Student: The target is small ribosomal subunit protein bS6, from an unclassified Candidatus Omnitrophota bacterium: MEKYEGMLIVRPRLSEEDREKITKKIEQLITQEGGKVKNFQLWGERKLAQEIKKEKKGLYYLFHFSAEPQTIDKIRKGCRLEENILRLLIVRM

The starting binder is a nanobody, numbered sequentially rather than by an antibody scheme: DVQLQASGGGSVQAGGSLRLSCVASQNLSSSYAVGWYRQVPGSQRERVALIWDAITKYAGSVEGRFTISRDNAKNSIYLQMNNLKPEDSAVYYCRAYDDKDYWGQGTQVTVSS

Where do they meet?

Tutor: Mostly on the target's strands, around M7, I9, W43, Y60, L89 and V91, with the loop at A49 and Q50 and the helical R76 also involved. The binder uses mainly CDR2 and CDR3, while its framework R47 forms a salt bridge with target E5. Every structure and binding outcome here is a prediction, with no measurement behind it.

Student: Each step edits the template, the best design so far. We begin with A33->M in CDR1 and Y97->I in CDR3. A33 grazes target L89, and Y97 rests on L89 and V91. Is it true that predicted binding would be unaffected?

Tutor: Yes, essentially, so the template stays. M33 reaches target M7, L89 and V91, while I97 keeps only V91. The methionine may make up for the lost ring.

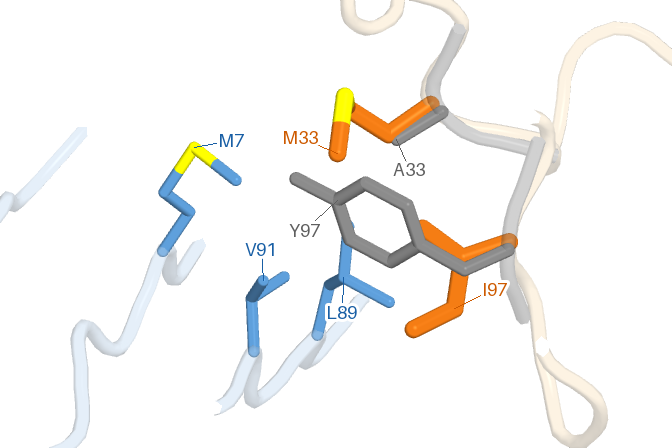
Y97->I and A33->M beside target M7, L89 and V91, with old side chains gray, new ones orange and target residues blue. Only one of the repeated predictions is pictured each time, with dashes for its possible hydrogen bonds; the description keeps to bonds found in a majority of the models.

Student: Next come S30->T and D98->S. Binder S30 hydrogen-bonds to target Q50, and D98 brushes R76 and L89. Do they push predicted affinity up or down?

Tutor: Neither, it seems, and they are not kept. T30 retains the bond, packs against Q50 and adds a backbone hydrogen bond to target R87, without evident benefit. S98 remains peripheral.

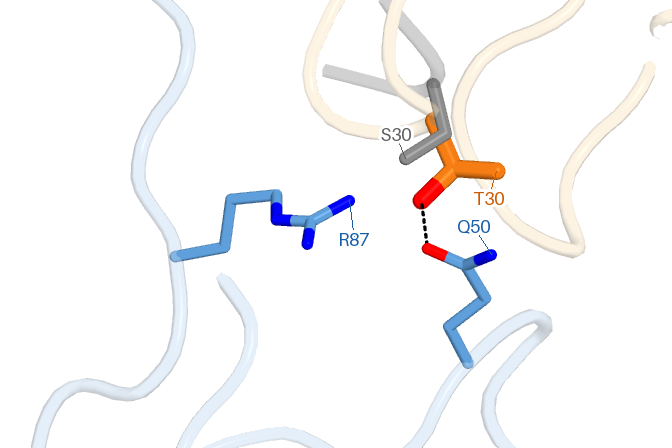
S30->T with target Q50 and R87.

Student: Take D53->V in CDR2 with Y97->F. D53 lies against target I9 and A49, hydrogen-bonding to Y60 and the A49 backbone, and Y97 covers L89 and V91. Is modelled binding better or worse than the template's?

Tutor: Worse, and no reliable pose emerges. Valine's side chain cannot make the aspartate's hydrogen bonds, a plausible cause, though this step cannot separate the edits.

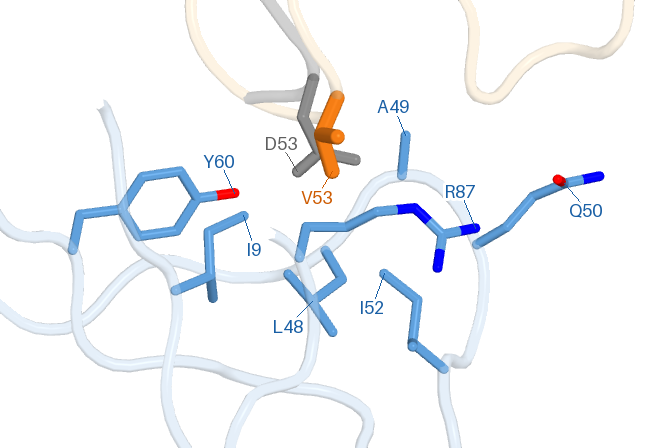
D53->V among target I9, A49 and Y60.

Student: Which way does computed affinity move with I55->F and K57->L? In CDR2, both old residues lean on target W43, and I55 also meets Y60.

Tutor: It stays put, as does the template. F55 and L57 touch the same partners, while the bond from binder S30 to target Q50 disappears. Extra bulk at 55 seems to find nothing new.

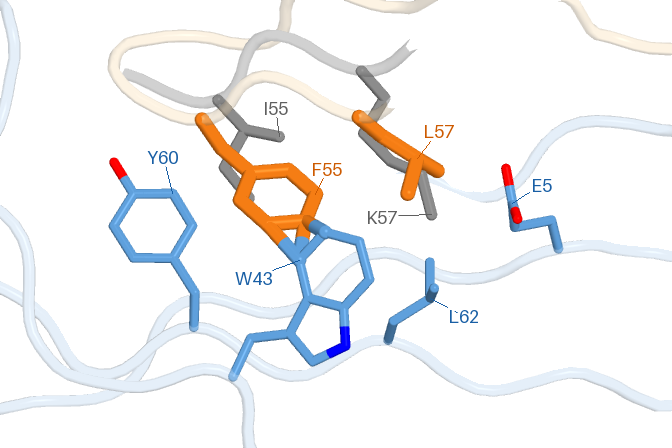
I55->F and K57->L near target W43, Y60 and L62.

Student: Binder L50 contacts target M7, and D99 forms a salt bridge with R76. Would L50->I and D99->H leave predicted binding unchanged?

Tutor: Yes, about unchanged, so neither is adopted. I50 only skims target V91, and H99 hydrogen-bonds and packs with R76. The pose shifts: binder S30 gains bonds to R87, W52 trades I9 and R87 for E5, and Y97 leaves L89. Gains and losses may cancel.

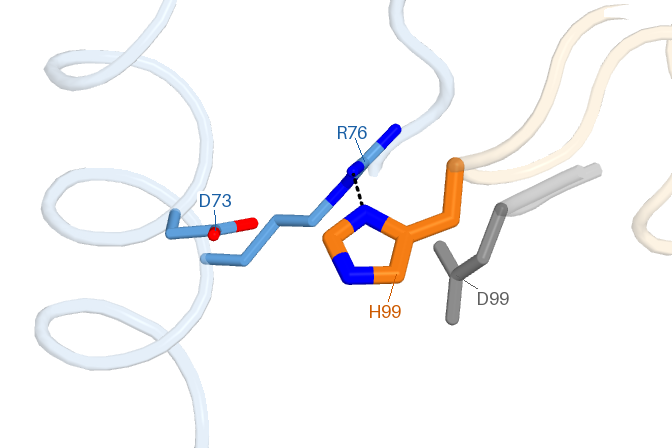
D99->H beside target D73 and R76.

Student: What is your opinion of S31->V with Y97->R? Binder S31 hardly reaches target R87, while Y97 sits on L89 and V91. Does predicted affinity go up or down?

Tutor: Far down, with no dependable pose. A charged arginine probably suits that hydrophobic patch poorly, especially with target R76 and R87 nearby, but V31 may contribute.

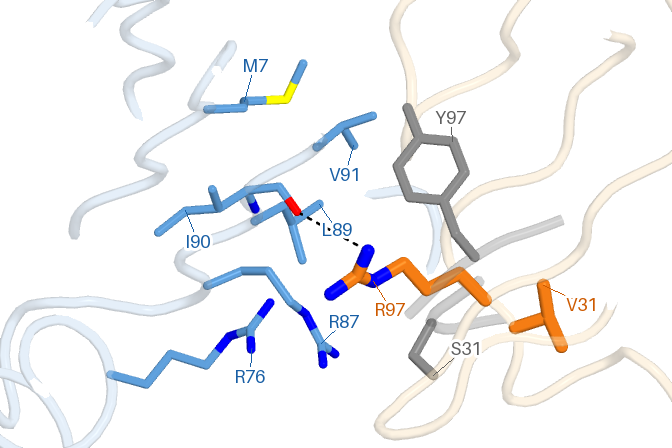
Y97->R and S31->V with target R76, R87, L89 and V91.

Student: Now W52->F and I55->L. Binder W52 spans target M7, I9, R87 and L89, and I55 touches W43 and Y60. Tell me whether modelled binding is better or worse.

Tutor: Better, and this becomes the template. F52 keeps the tryptophan's partners and adds target Y60, while L55 extends to R46 and L62. Backbone hydrogen bonds appear from binder S31 to R87 and from A54 to Y60. A smaller ring and a differently branched neighbor may let CDR2 settle more snugly, and they share the credit.

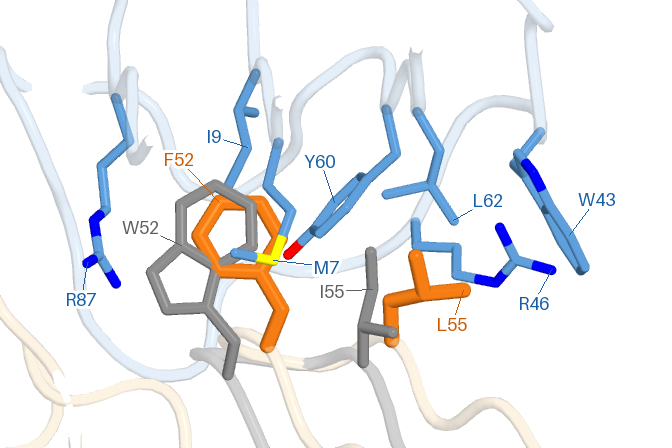
W52->F and I55->L against target M7, I9, W43, R46, Y60, L62 and R87.

Student: Which direction does predicted affinity take with F52->L and Y97->K? Binder F52 touches target M7, I9, Y60, R87 and L89, and Y97 covers L89 and V91.

Tutor: Steeply downward, and no trustworthy pose is found. Both rings are gone from the hydrophobic surface, and lysine, like arginine earlier, would bring charge onto it. Either edit could be responsible.

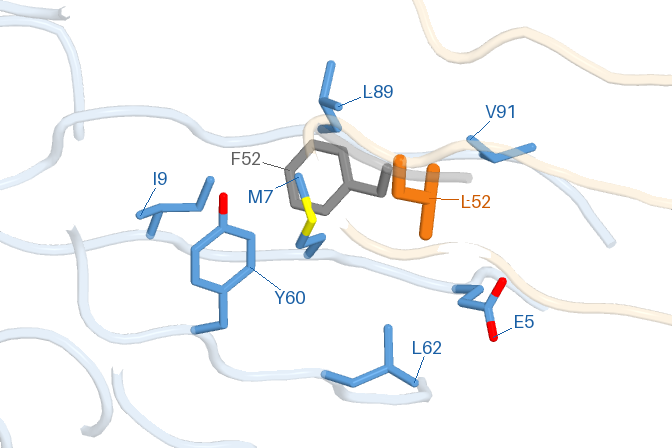
F52->L with target M7, I9, Y60 and L89.

Student: Binder L50 shares target M7 with F52, which also reaches I9, Y60, R87 and L89. Is it true that L50->Y and F52->N would leave computed binding unaffected?

Tutor: No, it drops sharply. N52 retains only M7, and Y50 just grazes target E5 and V91. Binder D53 loses its packing on L48 and A49, and A54 its bond to Y60. A small polar amide probably cannot fill the ring's place or support the loop.

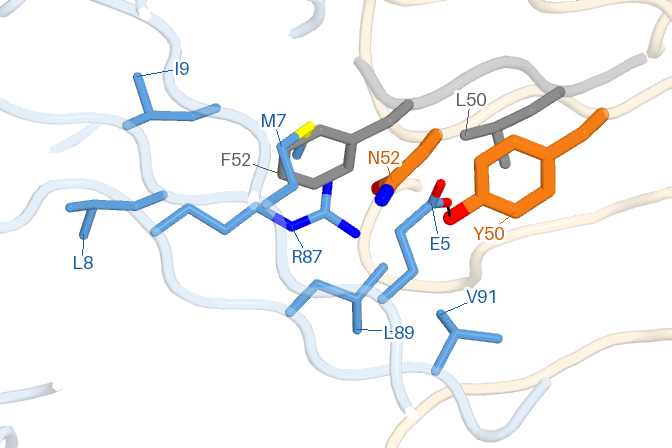
F52->N and L50->Y near target E5, M7, I9, L89 and V91.

Student: Consider F52->L with R95->F. Binder F52 occupies that same patch around target M7, and R95 in CDR3 hydrogen-bonds to the R92 backbone. Is predicted affinity pushed up or down?

Tutor: Down. L52 keeps its partners except R87, and F95 gives up the bond while scarcely meeting V91. Binder D53 loses packing on I9 and Y60, and A54 loses its Y60 bond. Framework Y37, R45 and R47 gain contacts with target E5, M93 and W43 respectively, apparently too little to compensate.

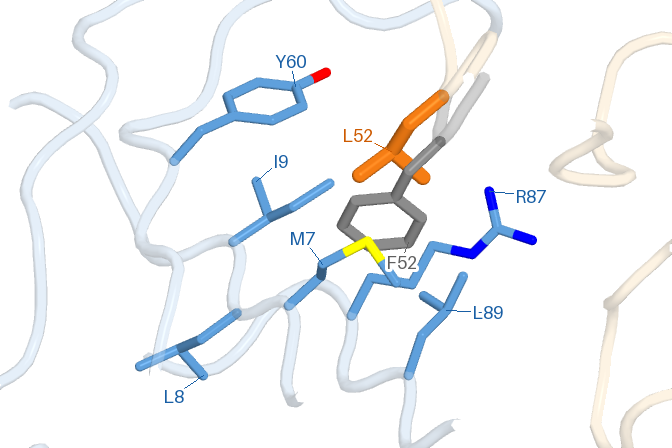
F52->L amid target M7, I9, Y60, R87 and L89.

Student: With R95->D and Y97->W, the residues replaced are the one bonding to target R92 and the one on L89 and V91. Is modelled binding better or worse than the template's?

Tutor: Worse. D95 makes no lasting contact, and W97 holds only L89. Binder Y32 gains target R87, but S31 loses its bond there and L55 leaves L62. Both designs lacking R95 fall behind, suggesting that its reach matters, though neither isolates it.

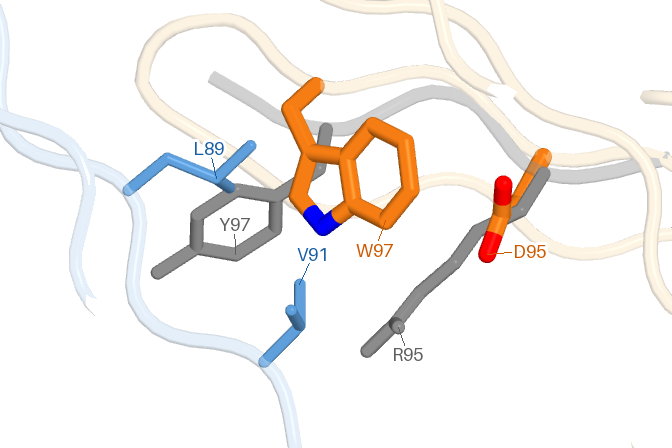
Y97->W and R95->D by target L89 and V91, with the old binder laid onto the new pose.

Student: In this template, binder K57 forms a salt bridge with target E5 and lies on W43 and L62, while Y97 rests on L89 and V91. Where does predicted affinity move with K57->I and Y97->F?

Tutor: Upward, and both enter the template. I57 keeps W43 and L62 without the salt bridge, and F97 adds target M7, although binder L55 leaves L62. Nonpolar side chains plausibly suit both patches, but their shares are unknown. Y97->F also accompanied D53->V, which now looks the likelier cause of that decline.

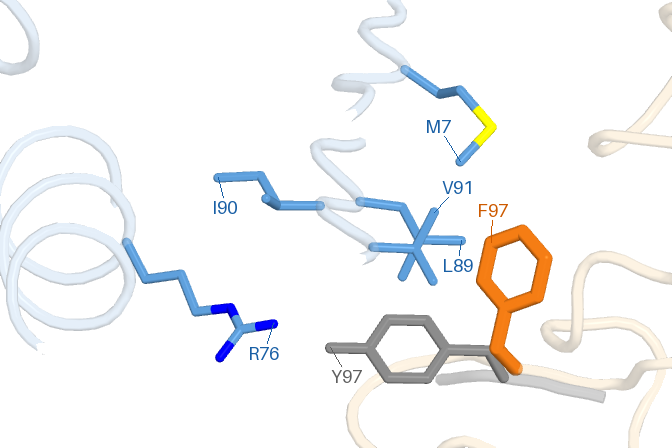
Y97->F with target M7, L89 and V91.

Student: Binder A33 lightly touches target R87 and L89, and I57 packs against W43 and L62. Would A33->N and I57->Q leave predicted binding as it is?

Tutor: No, it falls a long way. N33 remains marginal, Q57 loses L62, and binder D53 loses L48. Meanwhile binder R95 gains target V91, and D98 a salt bridge with R87. Amides beside hydrophobic surfaces may be costly, but the contacts hardly explain so large a drop.

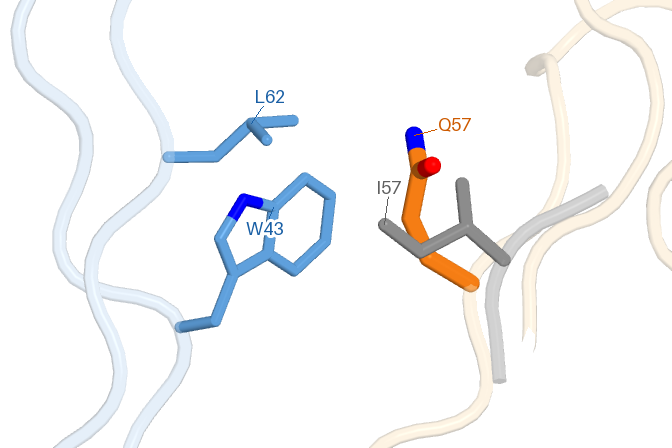
I57->Q beside target W43 and L62.

Student: How about D53->F and D99->Y? Binder D53 nestles against target I9, L48, A49 and Y60, bonding to Y60 and the A49 backbone, and D99 pairs with R76. Does computed affinity rise or fall?

Tutor: It falls heavily. F53 keeps the packing and adds target I52 but forfeits the hydrogen bonds, and Y99 finds no stable partner. Since histidine at 99 was tolerated while still bonding to R76, lost polar anchoring seems likelier than lost charge at 99 alone.

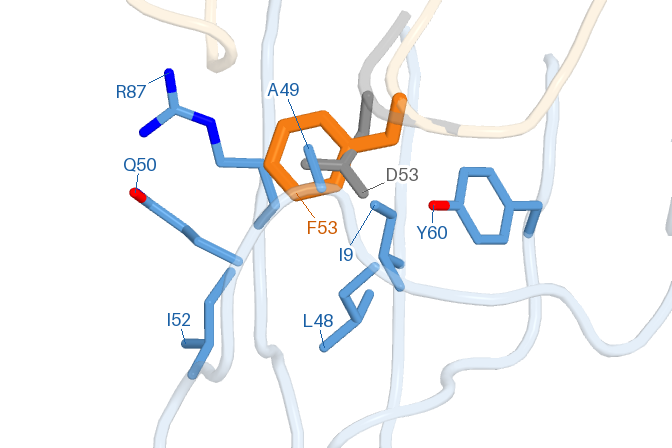
D53->F among target I9, L48, A49, I52 and Y60.

Student: Take F52->Y and I57->R. Binder F52 contacts target M7, I9, Y60, R87 and L89, and I57 contacts W43 and L62. Is predicted binding better or worse?

Tutor: Far worse. Y52 hydrogen-bonds to target E5 and packs on E5, M7, L62, L89 and V91, leaving I9, Y60 and R87. R57 makes a salt bridge with E5 but leaves W43. Binder D53 loses L48, A54 its Y60 bond, and F97 loses M7. Pairing with E5 may draw CDR2 out of its seat.

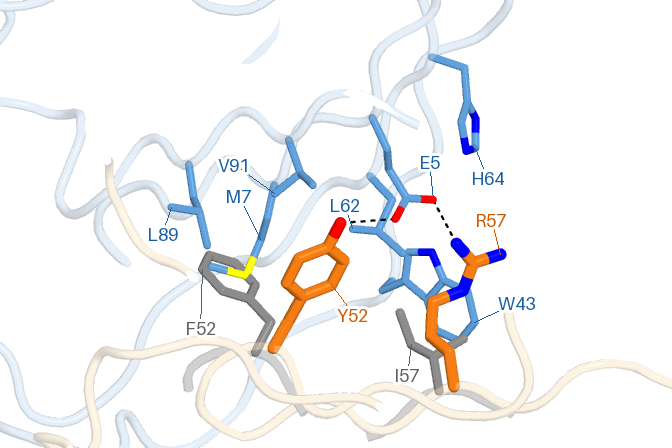
F52->Y and I57->R around target E5, M7, W43, L62, L89 and V91.

Student: And A33->W with I57->V? Binder A33 skims target R87 and L89, and I57 lies on W43 and L62. Which way does predicted affinity go?

Tutor: Far downward, with no credible pose. Methionine fitted at 33 in the starting design, but a rigid tryptophan may crowd the interface. The shorter V57 could also contribute.

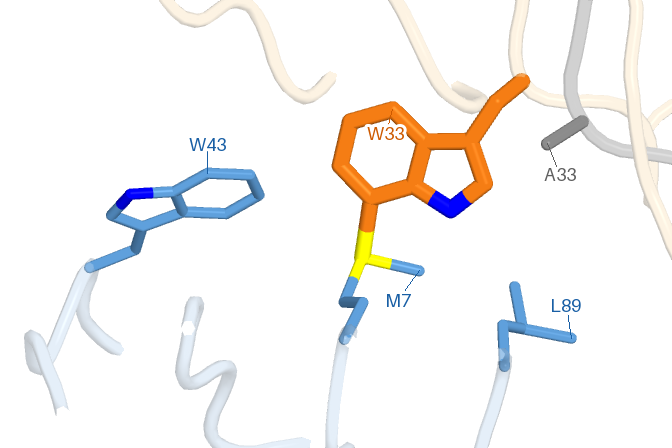
A33->W near target M7, W43 and L89.

Student: Which design is best overall?

Tutor: The template carrying W52->F, I55->L, K57->I and Y97->F. It is predicted to bind far better than the start, with moderate confidence in its interface.

Its sequence is: DVQLQASGGGSVQAGGSLRLSCVASQNLSSSYAVGWYRQVPGSQRERVALIFDALTIYAGSVEGRFTISRDNAKNSIYLQMNNLKPEDSAVYYCRAFDDKDYWGQGTQVTVSS

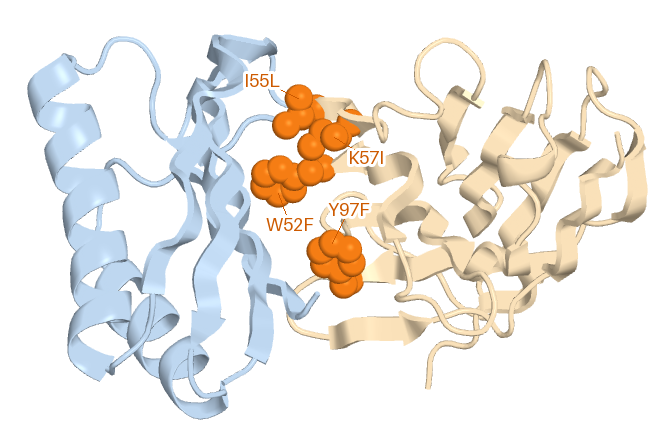
The whole final complex, target pale blue and binder pale orange, with side chains that differ from the start as orange spheres.

Student: So what does this target want from a binder?

Tutor: The predictions favor close nonpolar packing on its strands. That means phenylalanine at binder 52 over target M7, I9, Y60 and L89, another at 97 over M7, L89 and V91, and aliphatic L55 and I57 against W43.

Around that core, they favor keeping polar anchors: binder D53 bonding to target Y60 and the A49 backbone, R95 reaching the R92 backbone, and a partner for R76 at 99. Binder S30 to target Q50 and R47 to E5 complete the rim.

Because edits came in pairs, the warnings are inferences. Avoid positive charge at binder 97, smaller or more polar replacements for F52, nonpolar residues at 53, glutamine or arginine at 57, and tryptophan at 33. A new salt bridge or hydrogen bond is not expected to help if the core packing gives way.